Engineer: The surface to be covered is a set of helices and adjoining loops on an Rrf2 family transcriptional regulator from the Nitrospinae/Tectomicrobia group.

The target sequence is MQVSKAGDYALRAVIFLSRQAPGRLATIGEIARAQQIPQAFLAKLMPMLIRGGVVNSVQGPKGGYRLARRPAEISFLDVLQAIEGPISLVTCQDDGGCCDFEPFCTMNEVFAEAQRRLAEFFRTTTFADLPVQPCCTVTDEKLKRGLAELLPAPALPQEKR

The starting minibinder, 94 residues long, is GSALKIINKYEKRLKELGKNGEDNLNPDKLFEIVDDFSSDVSHSEEMENLMESKGIDLDKYEYYMYQAMQRVGSKTARKDIYRFLISLLKYLRQ

In silico complex, binder last:
Amino acid sequence: MQVSKAGDYALRAVIFLSRQAPGRLATIGEIARAQQIPQAFLAKLMPMLIRGGVVNSVQGPKGGYRLARRPAEISFLDVLQAIEGPISLVTCQDDGGCCDFEPFCTMNEVFAEAQRRLAEFFRTTTFADLPVQPCCTVTDEKLKRGLAELLPAPALPQEKR
Amino acid sequence: GSALKIINKYEKRLKELGKNGEDNLNPDKLFEIVDDFSSDVSHSEEMENLMESKGIDLDKYEYYMYQAMQRVGSKTARKDIYRFLISLLKYLRQ
């Protein structure tokens, strides 16, 4: 399992809001620029975060967004569930990947326990617990390869010497 | 259409950015171009449809534009980002 792009962007938006002065409202543009999220994608996520009780919007010319609760009261699980729903590590490969008997599947018990521990960690990790240090980014080499992979191989011009 | 306007706008901005050579790309201006381009693309259904029709994975595109913005402080990365944007716009214009 991995955190989806939507989950990643949602967590970044909530981190930004958790670092604002109490009561300060941030516009969607401010959040998008500060956290380097495409603004239209963020606009799709904000209603989900509002429905999940994570973010409030305030209407009007001086309106914007803020956390619905204090950072210490909002967990990573709150955000991830609002965006992705229940966390699951189990991939169902029906027919024989998993079990000799239907009532007993040893691998599923291991995965269920791992999932439980992961959910508990996210449930107890709040936005007041986060370090202020910047996250790591990809290397220059990985960035170059990633950019090149976005275009079909024959569409990229060869570098000339 | 809106897609052609975006392509023309950013070809012009990239030409101005690169006027003194790829070794002299201003990092603040490159950051602004990447951020503004990403915003304009995400607000243009026509541009997103164009990119998808040409085989560009929009999820990967958005991820690597974010990573590009984080790396503009690197001279090597600035050159790679600049060259990519030029290649992308040429590809989209075809």
């Amino acid at each position: 399992m991995q955190v989806s792009k939507a989950g990643d962007y949602a967590l970044r938006a909530v981190i930004f809001l958790s670092r604002q002065a109490p009561g300060r409202l941030a516009t969607i543009g401010e959040i998008a620029r500060a956290q380097q999220i495409p603004q239209a994608f963020l606009a799709k996520l904000m209603p989900m975060l509002i429905r999940g009780g994570v973010v409030n919007s305030v209407q009007g010319p001086k309106g914007g967004y803020r956390l619905a609760r204090r950072p210490a009261e909002i967990s990573f699980l709150d955000v991830l569930q609002a965006i992705e729903g229940p966390i699951s590590l189990v991939t169902c490969q029906d027919d024989g990947g998993c079990c000799d008997f239907e009532p007993f599947c040893t691998m599923n018990e291991v995965f269920a326990e791992a999932q439980r521990r992961l959910a508990e960690f996210f449930r107890t990790t709040t936005f007041a617990d986060l370090p202020v240090q910047p996250c790591c980014t990809v290397t220059d080499e990985k960035l170059k390869r990633g950019l090149a992979e976005l275009l079909p191989a024959p569409a990229l011009p060869q570098e000339k010497r | 259409g809106s897609a052609l306007k975006i392509i023309n706008k950013y070809e012009k901005r990239l030409k101005e950015l690169g006027k003194n050579g790829e070794d002299n790309l201003n990092p603040d201006k490159l950051f602004e171009i990447v951020d503004d381009f990403s915003s304009d693309v995400s607000h243009s259904e026509e541009m997103e449809n164009l990119m998808e029709s040409k085989g560009i994975d929009l999820d990967k595109y958005e991820y690597y534009m974010y990573q590009a913005m984080q790396r503009v402080g690197s001279k090597t990365a600035r050159k790679d980002i600049y060259r990519f944007l030029i290649s992308l716009l040429k590809y989209l214009r075809q």

Analyst: Every structure and outcome here comes from computation, with nothing measured in the laboratory. Each mutant is compared with its parent, the best design up to that point.

Engineer: What does I56V do in a loop of the binder?

Analyst: It is computed to be favorable, and this mutant becomes the parent. The starting design has no dependable placement on the target, while the mutant does. Val56 only grazes target Leu150, so its contacts don't explain the gain.

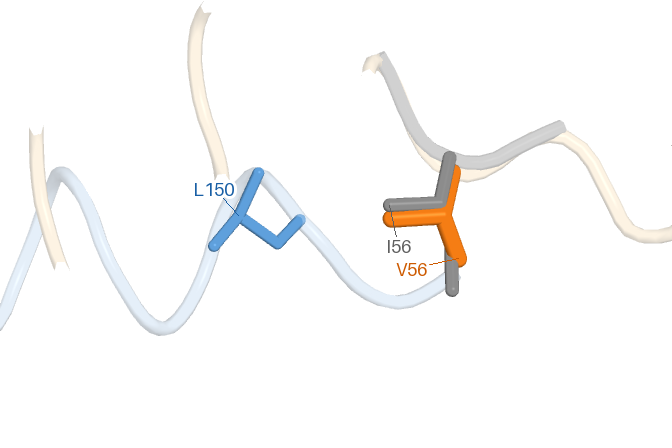
I56V near target Leu150, with the old binder overlaid on the new pose, the old side chain gray, the new one orange and target residues blue. The close-ups each come from a single predicted structure, whose polar contacts are dashed; some don't hold up in repeat predictions, and the text doesn't count them.

Engineer: And D35E/L58Q, in helices 2 and 4?

Analyst: The pair is predicted to be harmful. In the parent, Asp35 forms a salt bridge with target Arg24, and Leu58 rests against target Arg33. The mutant cannot be placed reliably, and either mutation could be responsible.

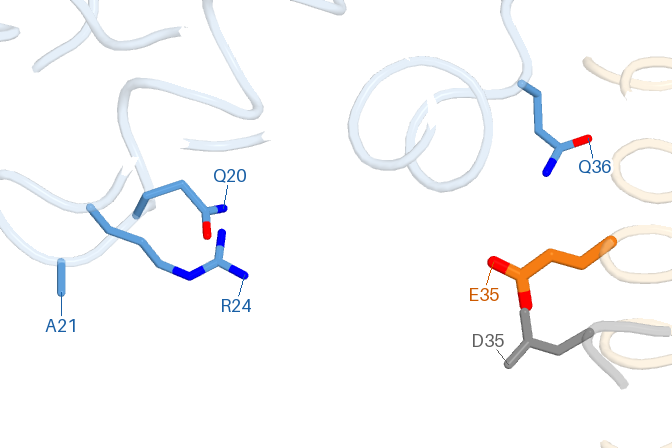
D35E with target Gln20, Ala21, Arg24 and Gln36.

Engineer: How does Y66E fare in helix 4?

Analyst: It is computed to be unfavorable. Binder Tyr66 lies against target Phe16, Arg19, Ala34 and Gln35, hydrogen bonding to the arginine and glutamine. With glutamate the pose becomes uncertain, probably because a smaller, charged side chain cannot replace the ring's broad packing.

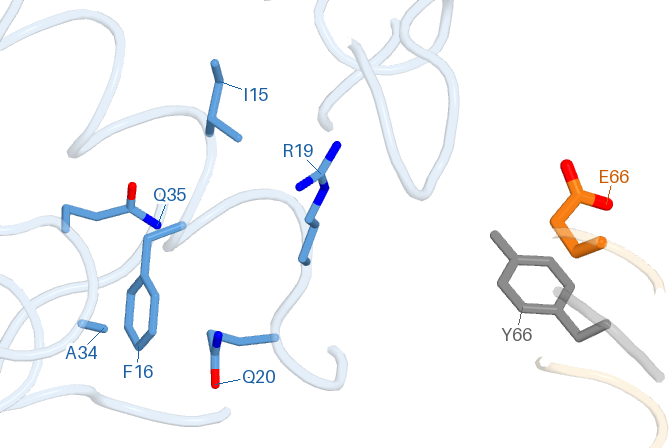
Y66E among target Phe16, Arg19, Ala34 and Gln35.

Engineer: What about Q67F, next door?

Analyst: That mutation is predicted to be harmful. Binder Gln67 touches target Val138 and hydrogen bonds to its backbone, whereas the mutant finds no convincing pose. A bulky, rigid ring may fit poorly against this loop.

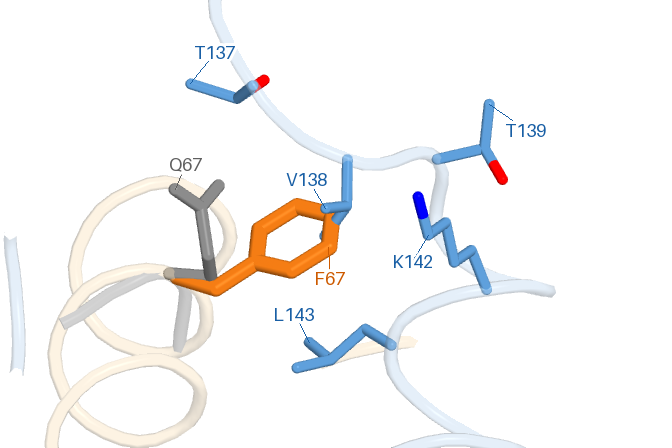
Q67F overlaid on the parent's pose, near target Thr137, Val138 and Thr139.

Engineer: What happens with D35K?

Analyst: The charge reversal is computed to be unfavorable. Binder Asp35 pairs with target Arg24, and lysine would put a positive charge beside that arginine. Repulsion is a plausible reason the mutant has no settled placement.

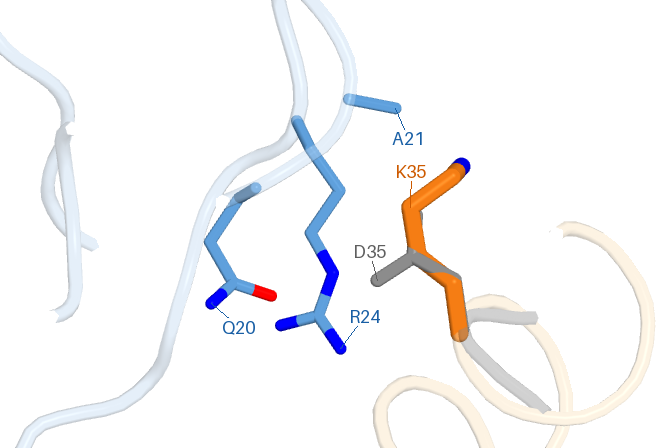
D35K overlaid on the parent's pose, beside target Gln20, Ala21 and Arg24.

Engineer: And Y64N, in helix 4?

Analyst: It is predicted to be harmless, leaving things about level, so the parent stays. Asn64 sits against target Gly146 as the tyrosine does, suggesting the ring is dispensable. Binder Ala68 gains contact with target Leu143, while binder Gln67 loses its hydrogen bond to target Val138 and binder Gln70 leaves target Thr137.

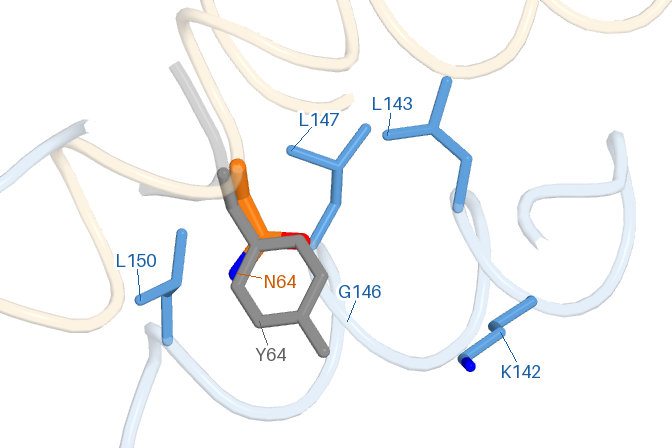
Y64N with target Leu143, Gly146 and Leu147.

Engineer: What does D80E do in helix 5?

Analyst: It is predicted to be harmful. Binder Asp80 lies against target Lys144, and with glutamate the complex is no longer modelled reliably. The charge is unchanged, so side-chain length or shape may matter here.

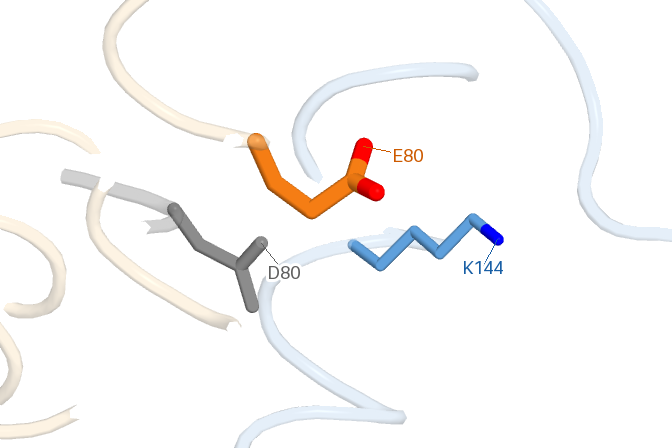
D80E beside target Lys144.

Engineer: How about S42W/R71F, in helices 2 and 4?

Analyst: Together they are computed to be unfavorable. The parent's Ser42 hydrogen bonds to target Glu30, and its Arg71 forms a salt bridge with target Asp140. The mutant's placement is doubtful. Large aromatics may suit these acidic partners poorly, though neither mutation is isolated.

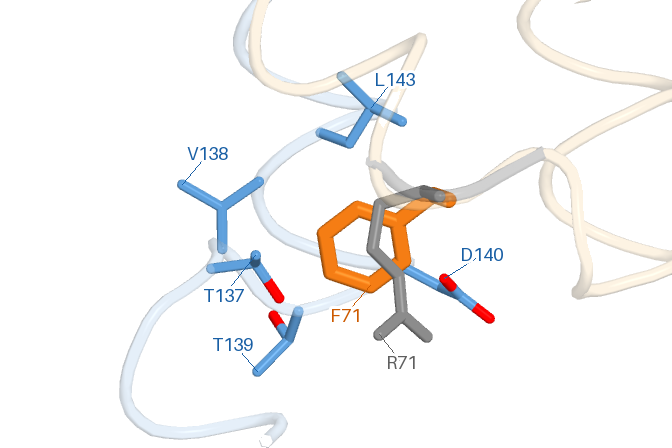
R71F overlaid on the parent's pose, near target Asp140 and Leu143.

Engineer: And Y64V/Q67L?

Analyst: This combination is predicted to be harmful. The parent's Tyr64 and Gln67 meet target Gly146 and Val138 respectively, and two aliphatic replacements leave no trustworthy pose. The effect cannot be divided between them.

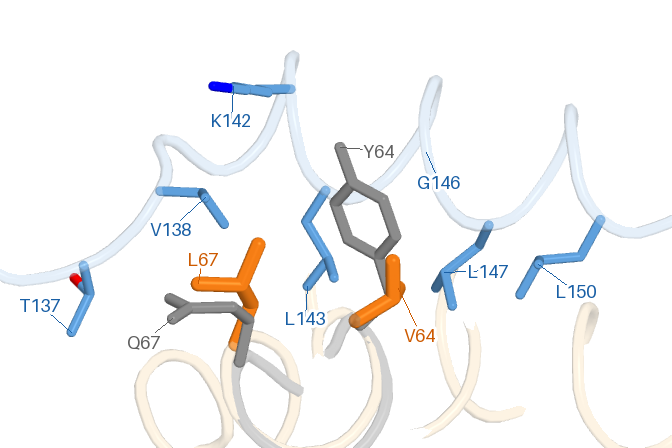
Y64V/Q67L overlaid on the parent's pose, with target Val138, Leu143 and Gly146.

Engineer: What comes of D80G?

Analyst: Glycine is computed to be unfavorable. It removes the side chain that meets target Lys144, and the pose becomes uncertain. It may also loosen the helix. Taken with D80E, this suggests a preference for aspartate's particular size.

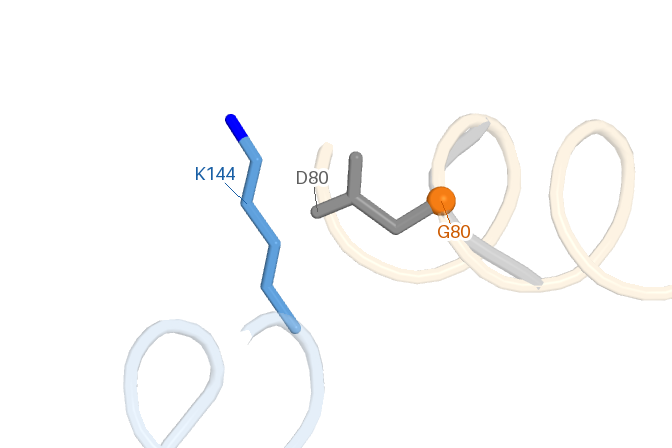
D80G overlaid on the parent's pose, next to target Lys144.

Engineer: What about E48Q/Y64E?

Analyst: The mutant is predicted to be harmful. In helix 3, it removes the charge that binder Glu48 uses to pair with target Arg33, and in helix 4 it adds an acid where Tyr64 meets target Gly146. Either could explain why no clear pose emerges.

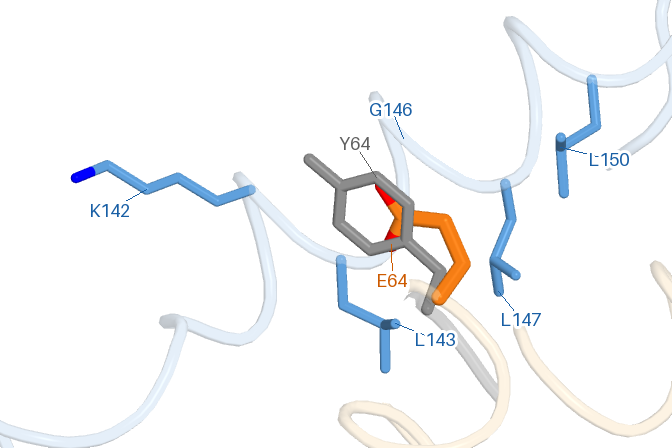
Y64E with target Lys142, Gly146 and Leu150.

Engineer: How does E62A fare in helix 4?

Analyst: It is computed to be strongly favorable, giving a new parent that also keeps I56V. Binder Glu62 presses against target Glu30 and Arg33, bringing two negative charges close together. Ala62 instead nestles against target Arg33 and Ala34, so relief of repulsion is the likely benefit. The gain comes even though binder Gln67 loses its hydrogen bond to target Val138, and binder Gln70 its contact with target Thr137.

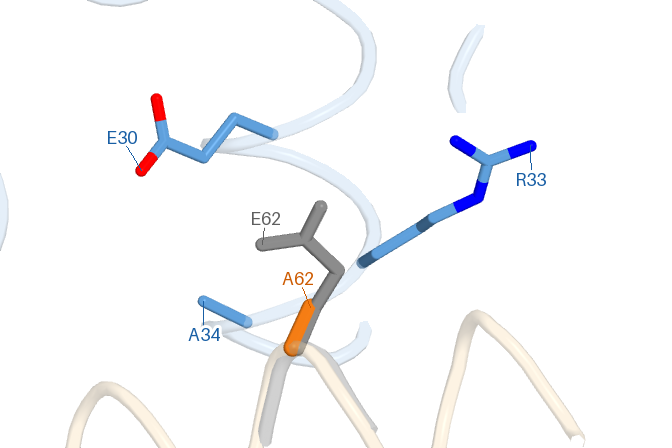
E62A with target Glu30, Arg33 and Ala34.

Engineer: And H43V/A62V?

Analyst: That pair is predicted to be very harmful. Binder His43, in helix 2, touches target Thr27 and Lys62 and hydrogen bonds to the backbone of target Lys62 and Gly63. Val43 makes no lasting contact, while Val62 still meets target Arg33 and Ala34. Among other shifts, binder Ser42 loses its hydrogen bond to target Glu30. The contacts point toward the lost histidine, but extra bulk at binder position 62 could also contribute.

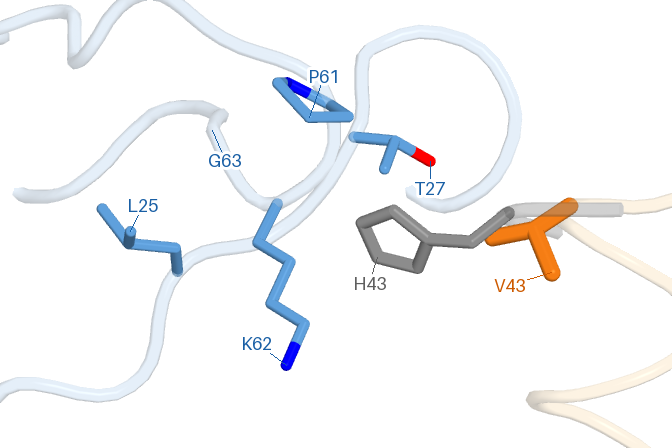
H43V near target Thr27, Lys62 and Gly63.

Engineer: What does E48I/Y61R do?

Analyst: It is computed to be unfavorable by a large margin. Binder Glu48's salt bridge to target Arg33 gives way to a glancing contact from isoleucine. Arg61 in helix 4 still meets target Leu150, but offers that nonpolar residue a charged side chain in place of a ring. Both changes may be costly.

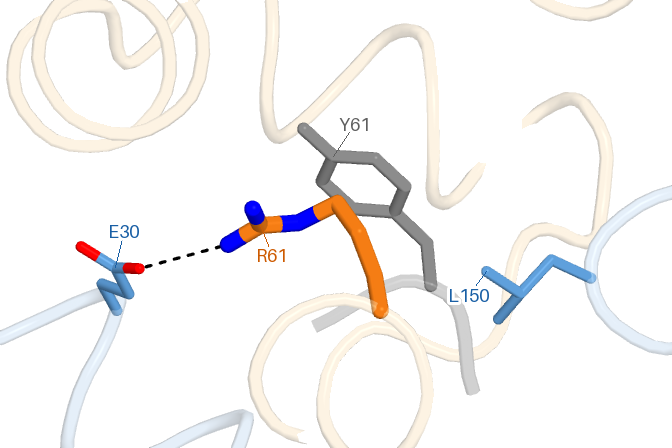
Y61R with target Glu30 and Leu150.

Engineer: How about E32L/D35N, both in helix 2?

Analyst: The pair is predicted to be helpful, and both mutations join the parent. Binder Glu32 has no persistent partner, and Leu32 just brushes target Ala21. Asn35 gives up aspartate's salt bridge but stays against target Arg24, and it hydrogen bonds to target Gln20 and the backbone of target Ala21. A neutral amide may suit this loop, although neither mutation can take the credit alone.

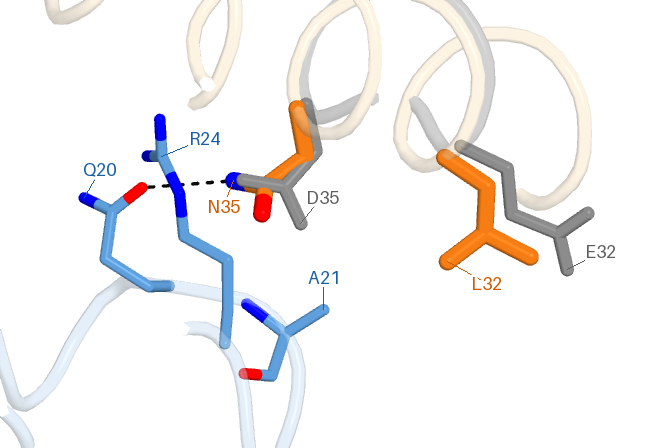
E32L/D35N beside target Gln20, Ala21 and Arg24.

Engineer: And H43R/L88E?

Analyst: These are computed to be unfavorable together. Arg43 keeps histidine's contact with target Thr27 and its backbone hydrogen bonds, adding another to target Leu25, but stops packing against target Lys62. In helix 5, Leu88 only skims target Leu151, whereas Glu88 lies against it. The lost packing or an acid on a nonpolar surface may outweigh the added bond.

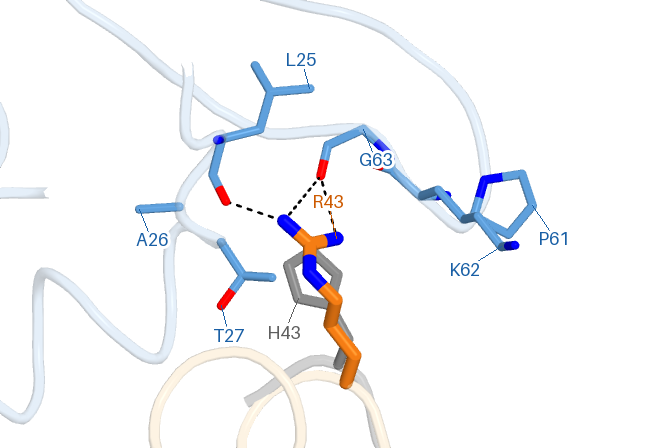
H43R with target Leu25, Thr27, Lys62 and Gly63.

Engineer: Which design comes out best overall?

Analyst: The one carrying E32L/D35N/I56V/E62A, which is computed to be far more favorable than the start and has a confidently modelled interface.

Its sequence is GSALKIINKYEKRLKELGKNGEDNLNPDKLFLIVNDFSSDVSHSEEMENLMESKGVDLDKYAYYMYQAMQRVGSKTARKDIYRFLISLLKYLRQ

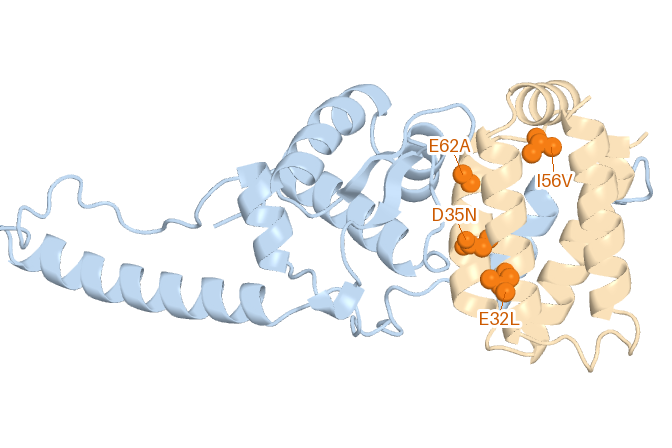
The whole final complex, with the target pale blue, the binder pale orange and side chains that differ from the start as orange spheres.

Engineer: So what does this target want from a binder?

Analyst: The predictions favor an interface built around binder helix 4. It carries aromatic Tyr66 against target Phe16 and Arg19, and small, uncharged Ala62 where an acid would crowd target Glu30. Binder Tyr61, joined by Ile81, Phe84 and Tyr91 of helix 5, covers the target's leucine-rich stretch from Leu143 to Leu151, though none of these is varied alone.

Polar partners complete the modelled interface: acidic binder Glu48 and Asp59 for target Arg33, basic binder Arg71 for target Asp140, and small binder Ser42 for target Glu30. The predictions also favor binder His43 and Asn35 for hydrogen bonds to the target's loops, the latter alongside Leu32, as well as short Asp80 and, for unclear reasons, Val56.

They argue against an acid at binder position 62 or 66, lysine at 35, phenylalanine at 67, and lengthening or removing the side chain at 80.